The starting design was a nanobody directed at a single-stranded DNA-binding protein from Thermomonosporaceae.

Target sequence: MMNSDFCAEIIGHIDSDIRQIELRDGVGCSFRIQTLRTYTDEWGVLHNKPMWIPVITFDTTMTAKITRDFPRGSFVQIISRELRWNEPRQAKNGKYYNNVDFVIDAIESARNEVPADAGVIAGVTV

Starting nanobody: QVQLVESGGGLVQAGGSLRLSCAASGFDQEFASFYWYRQAPGKEREWVAAIYVLFNLKEYADSVKGRFTISRDNAKNTVYLQMNSLKPEDTAVYYCYVETEDEYWGQGTQVTVSA

A model of the two together, with the target as the first chain:
């Protein structure tokens, strides 16, 4: 078993329409997850921070599952084991921004429970 | 396209109440987070209250806890700030702020609390 890996857990609500992607050999999709990171600052004050995380899949079977089972607003758990670096996006001000998607490895309905050590991004209680 | 219109400000005596409204249009409000901020003359804009609609969660600054209540009326697409037990230090321009993937500010409504 190799000891190197990347794994991100994304728990939140699907915040956008499911955009389909035509592939040479099938159909993929992309969309956005709104998460809410809760943290306590050094003075003991609780804070909440909404974050928007782009996700993508190029798997036709997974696209069909998502389209069927997870409409906009669904509360989901996504496991991502791969990032996709795209060409930077050019904003209105002329600046270029990095454009990274989290590639979906697994997606399921989520319960309103957040692990204590949630990965890169954590969802919050409903 | 996005519009945020605050109303309900005015002059009130200390101990009184006001209800601010933020009428919102031009975006999917069920997916937004709504905030009230305020700015007194010569001071920095400070956060007052938030409602995270998707998460059904409300949050308040310590200075207003127990006196202010944020709420949302889905049918009217309006967010409210009920302000009770008002103090002179609550005097400020109150701003509605909305965060989706983008952010939007209202133009503000003046609240003046006289001693």
């Amino acid at each position: 078993m190799m000891n190197s890996d990347f794994c991100a857990e994304i728990i939140g609500h699907i915040d956008s329409d499911i955009r389909q992607i035509e592939l040479r050999d099938g159909v993929g999709c992309s969309f956005r997850i709104q998460t809410l990171r809760t943290y306590t600052d050094e003075w003991g004050v609780l804070h909440n921070k909404p974050m928007w995380i782009p996700v993508i899949t190029f798997d036709t079977t997974m696209t069909a599952k998502i389209t069927r089972d997870f409409p906009r607003g669904s509360f989901v758990q996504i496991i991502s084991r791969e990032l996709r670096w795209n060409e930077p996006r050019q904003a209105k001000n002329g600046k270029y921004y990095n454009n990274v998607d989290f590639v979906i490895d697994a997606i399921e309905s989520a319960r309103n429970e957040v692990p204590a050590d949630a990965g890169v991004i954590a969802g919050v209680t409903v | 396209q996005v519009q945020l219109v605050e109303s309900g400000g005015g002059l009130v005596q200390a101990g009184g109440s006001l209800r601010l409204s933020c009428a919102a249009s031009g975006f999917d409000q069920e997916f937004a987070s709504f905030y009230w901020y305020r700015q007194a003359p010569g001071k920095e804009r400070e956060w007052v209250a938030a409602i995270y609609v998707l998460f059904n969660l409300k949050e308040y600054a310590d200075s207003v806890k127990g006196r202010f209540t944020i709420s949302r009326d889905n049918a009217k697409n309006t967010v409210y700030l009920q302000m009770n037990s008002l103090k002179p230090e609550d005097t400020a321009v109150y701003y509605c702020y909305v965060e989706t993937e983008d952010e939007y500010w209202g133009q503000g409504t003046q609240v003046t609390v006289s001693a």

Residues are numbered sequentially along each chain, not by an antibody scheme. All structures and outcomes here were computed, with each design judged by its predicted interface, and nothing was measured.

The nanobody sat across several target strands and the neighbouring loops. In CDR1, D28 and F31 met at the target's R72. In CDR2, Y52, L54, F55 and E59 covered a patch that included the target's H13, Q34, L36 and N48. In CDR3, E99 lay against the target's W52 and E101 paired with its R32. This design was the first baseline.

The first candidate was D28→Y + F31→R. D28 had formed a salt bridge with the target's R72, while F31 had rested against D15, R72 and G73 and made a backbone hydrogen bond to Q34. The candidate was predicted to bind far worse, and it could not be placed reliably on the target. Removing an acid and adding a positive charge beside R72 may have turned attraction into repulsion, though the two changes were not separated.

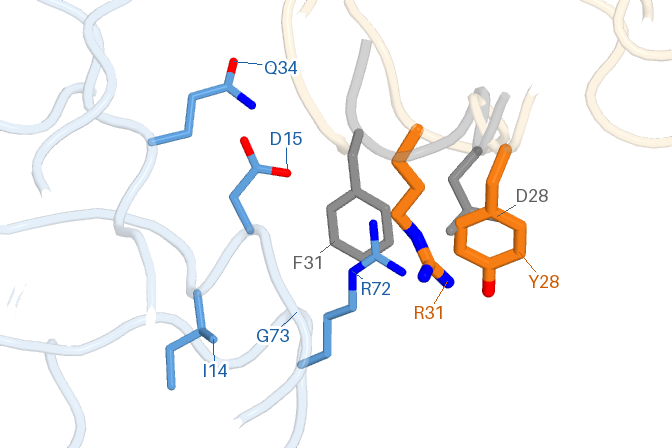
D28→Y + F31→R laid onto the earlier design's pose near the target's D15, Q34, R72 and G73, with old side chains gray, new ones orange and target residues blue. The close-ups each come from a single predicted structure, whose polar contacts are dashed; the text goes by what most predictions agree on, which may be fewer bonds.

Next came D28→F + Y52→F. This again replaced the partner of the target's R72, along with a tyrosine that lay against the target's L36, N48 and P50. Predicted affinity was far lower, and no dependable pose emerged. Phenylalanine offers neither the aspartate's charge nor the tyrosine's hydroxyl, and either loss could have mattered.

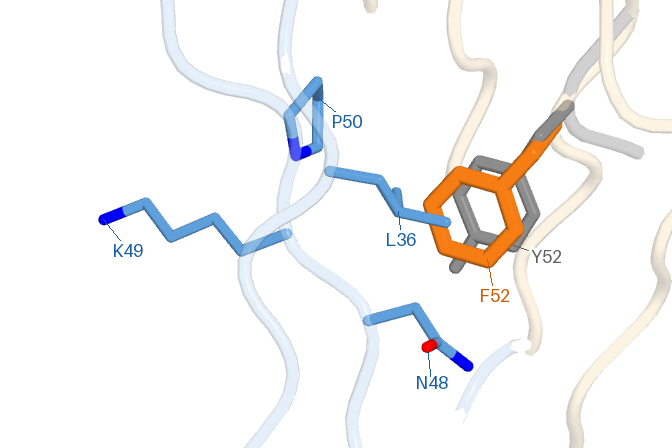
Y52→F beside the target's L36, N48 and P50.

S33→F + L54→F introduced two aromatic rings. S33 had only grazed the target's Q34 and P50, and L54 had leaned on H13 and Q34, with a backbone hydrogen bond to H13. The pair was expected to hurt badly. The model found no convincing placement, perhaps because one or both rings were too large for the space against the strands.

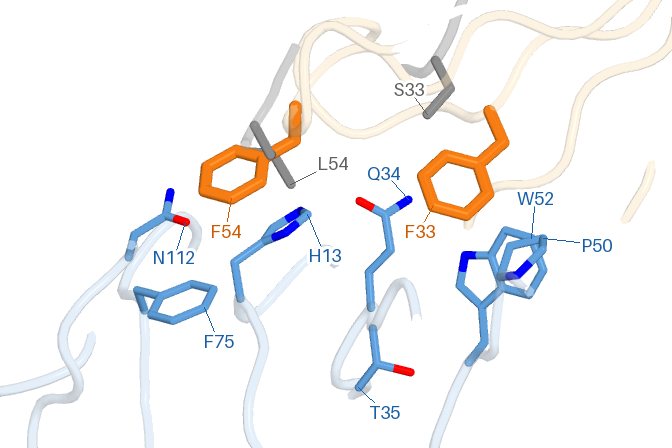
S33→F + L54→F near the target's H13, Q34, P50 and W52.

In F55→R + L57→F, the phenylalanine being replaced had contacted the target's H13, Q34, T35, L36 and V124, whereas L57 had just brushed L36 and N48. These changes were predicted to weaken binding greatly and left the pose uncertain. A flexible, charged arginine probably suited this partly nonpolar patch less than a ring did, but the added bulk at 57 may also have contributed.

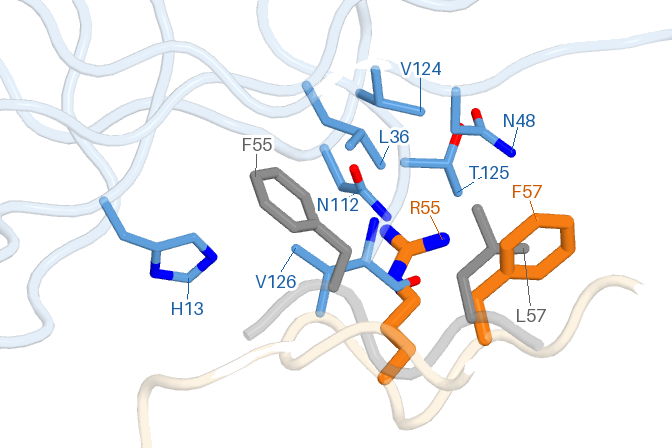
F55→R + L57→F laid onto the earlier design's pose near the target's H13, L36, N48 and V124.

F55→W altered that same ring over the target's H13, Q34, T35, L36 and V124, this time alone. The candidate was predicted to bind better and became the baseline. W55 lay against H13, T35, L36 and V124, reached F75 as well, and formed a hydrogen bond to Q34. Its broader face and its ring NH, a hydrogen-bond donor, seemed to suit this mixed surface well enough to outweigh the loss of L54's backbone bond to H13.

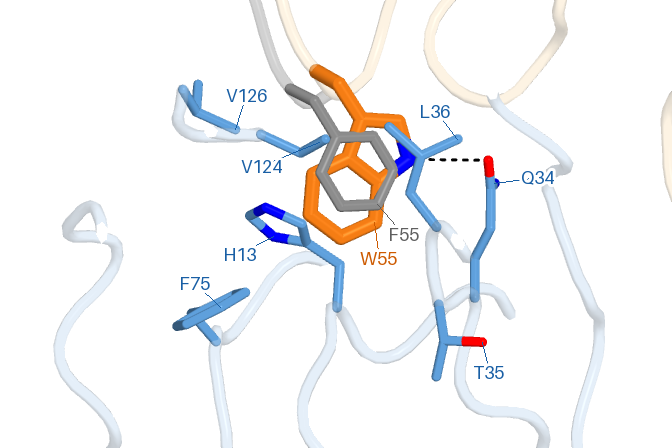
F55→W among the target's H13, Q34, T35, L36, F75 and V124.

Y52→S followed. In the new baseline, Y52 rested on the target's N48 and P50 and made a hydrogen bond to the N48 backbone. Predicted affinity fell sharply, and the nanobody had no trustworthy pose. Serine keeps a hydroxyl but lacks the ring and its reach. Taken with the earlier phenylalanine candidate, this suggested that the site may need both ring and hydroxyl.

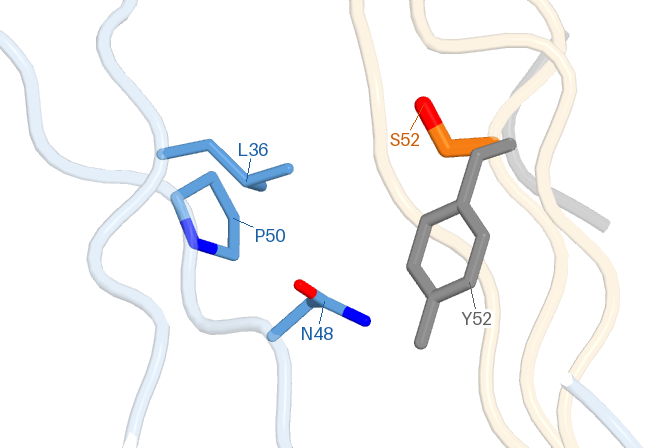
Y52→S beside the target's L36, N48 and P50.

L54→S + T100→V replaced a leucine lying against the target's H13 and Q34 and a threonine in faint contact with its W52. The combination was expected to hurt. S54 still touched H13 and hydrogen-bonded to it but no longer covered Q34, while V100 remained marginal at W52. The new bond may not have repaid the lost packing, although an effect of the valine could not be excluded.

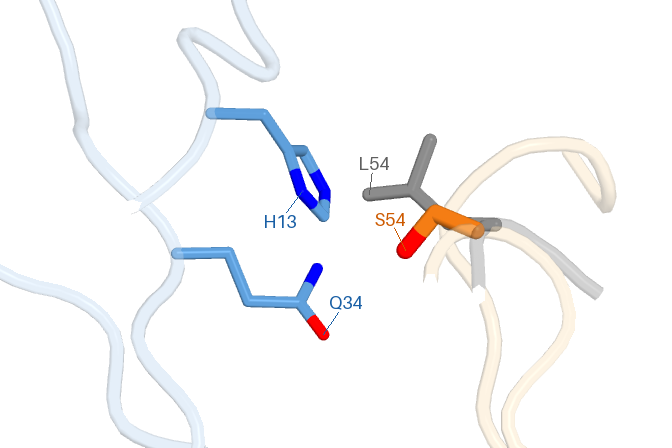
L54→S beside the target's H13 and Q34.

E101→G removed a side chain that had lain along the target's R32 and formed a salt bridge with it. The change was predicted to strengthen binding and was carried into the baseline. G101 only skimmed R32 and W52, but the backbone of neighbouring T100 now hydrogen-bonded to R32. Glycine may have let CDR3 settle into a better fit, and an exposed salt bridge can be worth little when water competes for both charges.

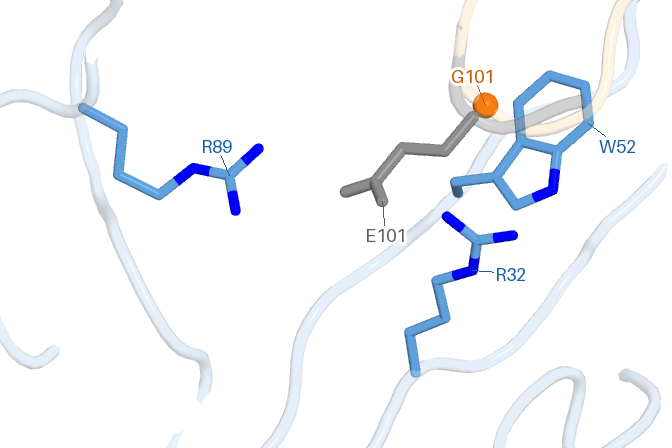
E101→G near the target's R32, W52 and R89.

The next candidate was E59→Y + T100→E. E59 had hydrogen-bonded to the target's N48, and T100 had supplied the backbone bond to R32. It was predicted to bind much worse. The pose shifted, with Y59 lying against L46 and N48 without the hydrogen bond, and Y52 picking up L36. E100 kept the backbone bond. The bulky ring may have displaced the nanobody, but the glutamate could have shared responsibility.

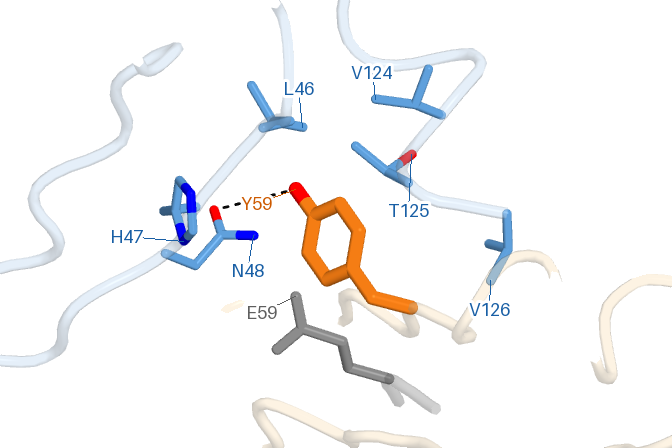
E59→Y near the target's L46, H47 and N48.

T100→I changed only the threonine whose backbone bonded to the target's R32. Predicted affinity was lower. I100 preserved that bond and W55 gained packing against Q34, so the contacts did not explain the decline. Threonine's hydroxyl may have helped shape or solvate the loop.

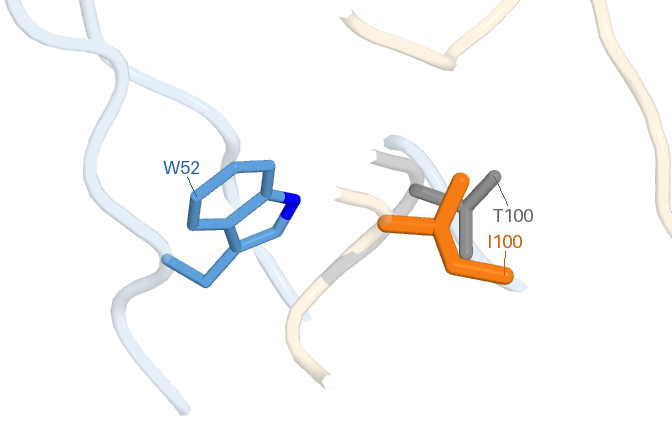
T100→I near the target's W52.

W55→Y exchanged the ring that covered the target's H13, T35, L36 and F75 and hydrogen-bonded to Q34. This was expected to hurt severely. Y55 held on only to L36, through packing and a hydrogen bond to that residue's backbone. A new salt bridge from the nanobody's D102 to the target's R89 did not compensate. Since phenylalanine had covered most of this patch, the hydroxyl may have drawn the ring away from it.

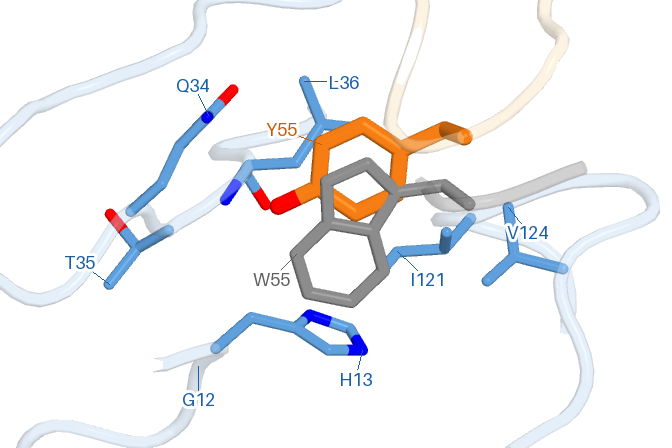
W55→Y near the target's H13, Q34, T35 and L36.

Y35→V + T100→M replaced a tyrosine at the fringe of the target's P50 and, again, the threonine bonded to R32. Binding was predicted to be far weaker. V35 made no consistent target contact, and M100 retained the backbone bond. So small a contact change hardly accounted for the result, and Y35 may instead have been supporting the nanobody's own loops.

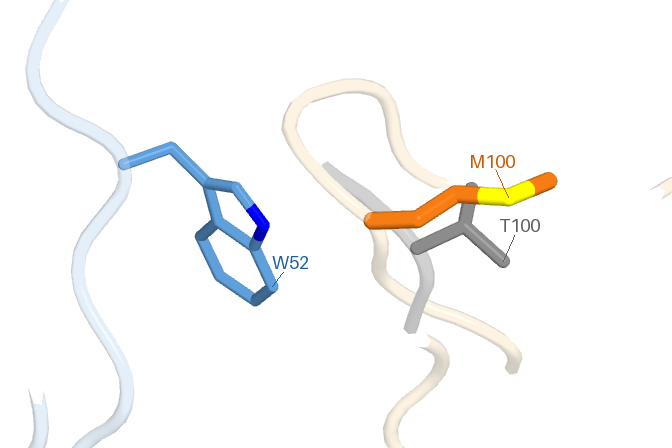
T100→M near the target's W52.

T100→I + G101→E altered both the residue bonded to the target's R32 and the glycine that skimmed R32 and W52. The candidate was predicted to bind worse. The pose moved and position 100 lost its backbone bond. E101 lay against W52 and formed salt bridges with R32 and R89, while D102 bonded to the target's K92 backbone and E103 paired with its K95. The extra charge pairs apparently did not make up for the altered fit.

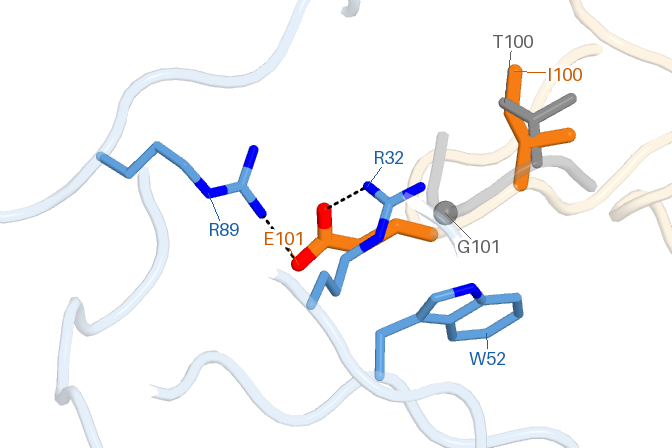
T100→I + G101→E near the target's R32, W52 and R89.

S33→V + E59→D replaced the serine that grazed the target's Q34 and P50 and the glutamate that hydrogen-bonded to N48. Predicted affinity was higher, and both changes entered the baseline. V33 nestled against the target's P50 and W52, the shorter D59 kept the N48 bond, and the nanobody's Y52 gained contact with L36. Valine plausibly filled a small nonpolar gap where phenylalanine may have been too large, though neither change was tested alone.

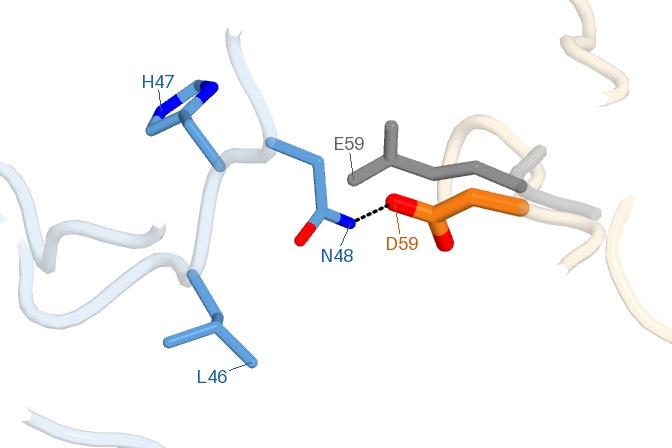
E59→D near the target's L46, H47 and N48.

D59→T then replaced the aspartate bonded to the target's N48. Predicted affinity was essentially unchanged, so the baseline kept D59. The pose shifted and T59 made only slight contact with N48, suggesting that this hydrogen bond was dispensable when the side chain stayed small.

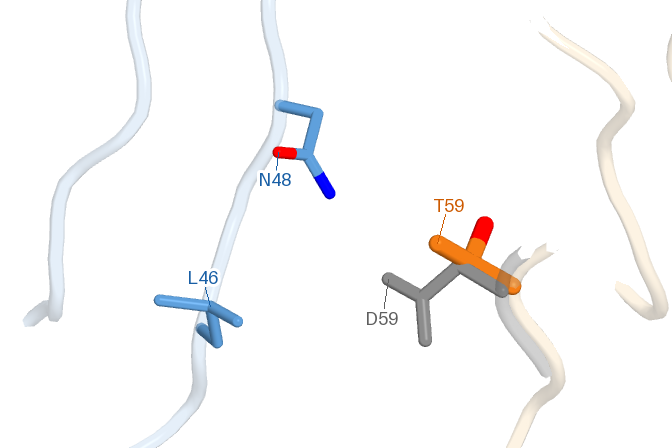
D59→T near the target's L46 and N48.

The best design overall carried S33→V + F55→W + E59→D + E101→G. It was predicted to bind far better than the starting nanobody, and its interface was modelled with confidence.

Final nanobody: QVQLVESGGGLVQAGGSLRLSCAASGFDQEFAVFYWYRQAPGKEREWVAAIYVLWNLKDYADSVKGRFTISRDNAKNTVYLQMNSLKPEDTAVYYCYVETGDEYWGQGTQVTVSA

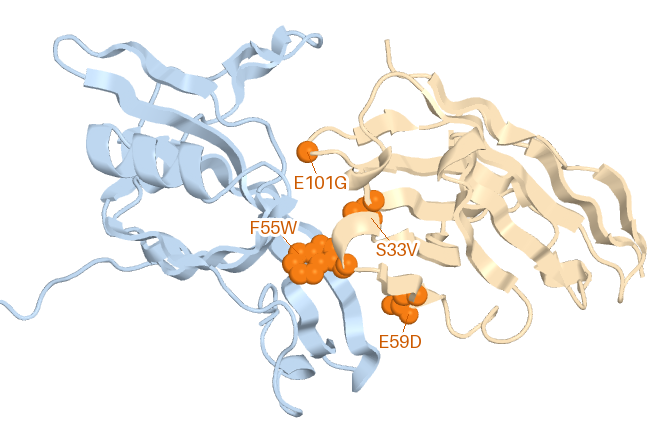
The whole final complex, with the target pale blue, the nanobody pale orange and the side chains that differ from the start as orange spheres.

Against this target, the predictions favored an interface built around two CDR2 aromatics: tryptophan at 55, covering the target's H13, T35, L36 and F75 and bonding to Q34, and tyrosine at 52, lying on L36, N48 and P50 and bonding to the N48 backbone. On evidence from paired changes only, they also favored an acid at 28 and phenylalanine at 31 by the target's R72, leucine at 54 over H13 and Q34, a compact nonpolar residue at 33 against P50 and W52, and keeping Y35. Position 59 accepted a small polar side chain. In CDR3, threonine at 100 and glycine at 101 were preferred, with the backbone meeting the target's R32, while E99, never varied, stayed against its W52.

The predictions argued against tyrosine at 55, serine at 52 and isoleucine at 100. Less directly, they disfavored arginine at 31 or 55, other substitutes for T100, and new rings at 28, 33, 54, 57 or 59. Close fit to the target's strands appeared to matter more than additional salt bridges from CDR3.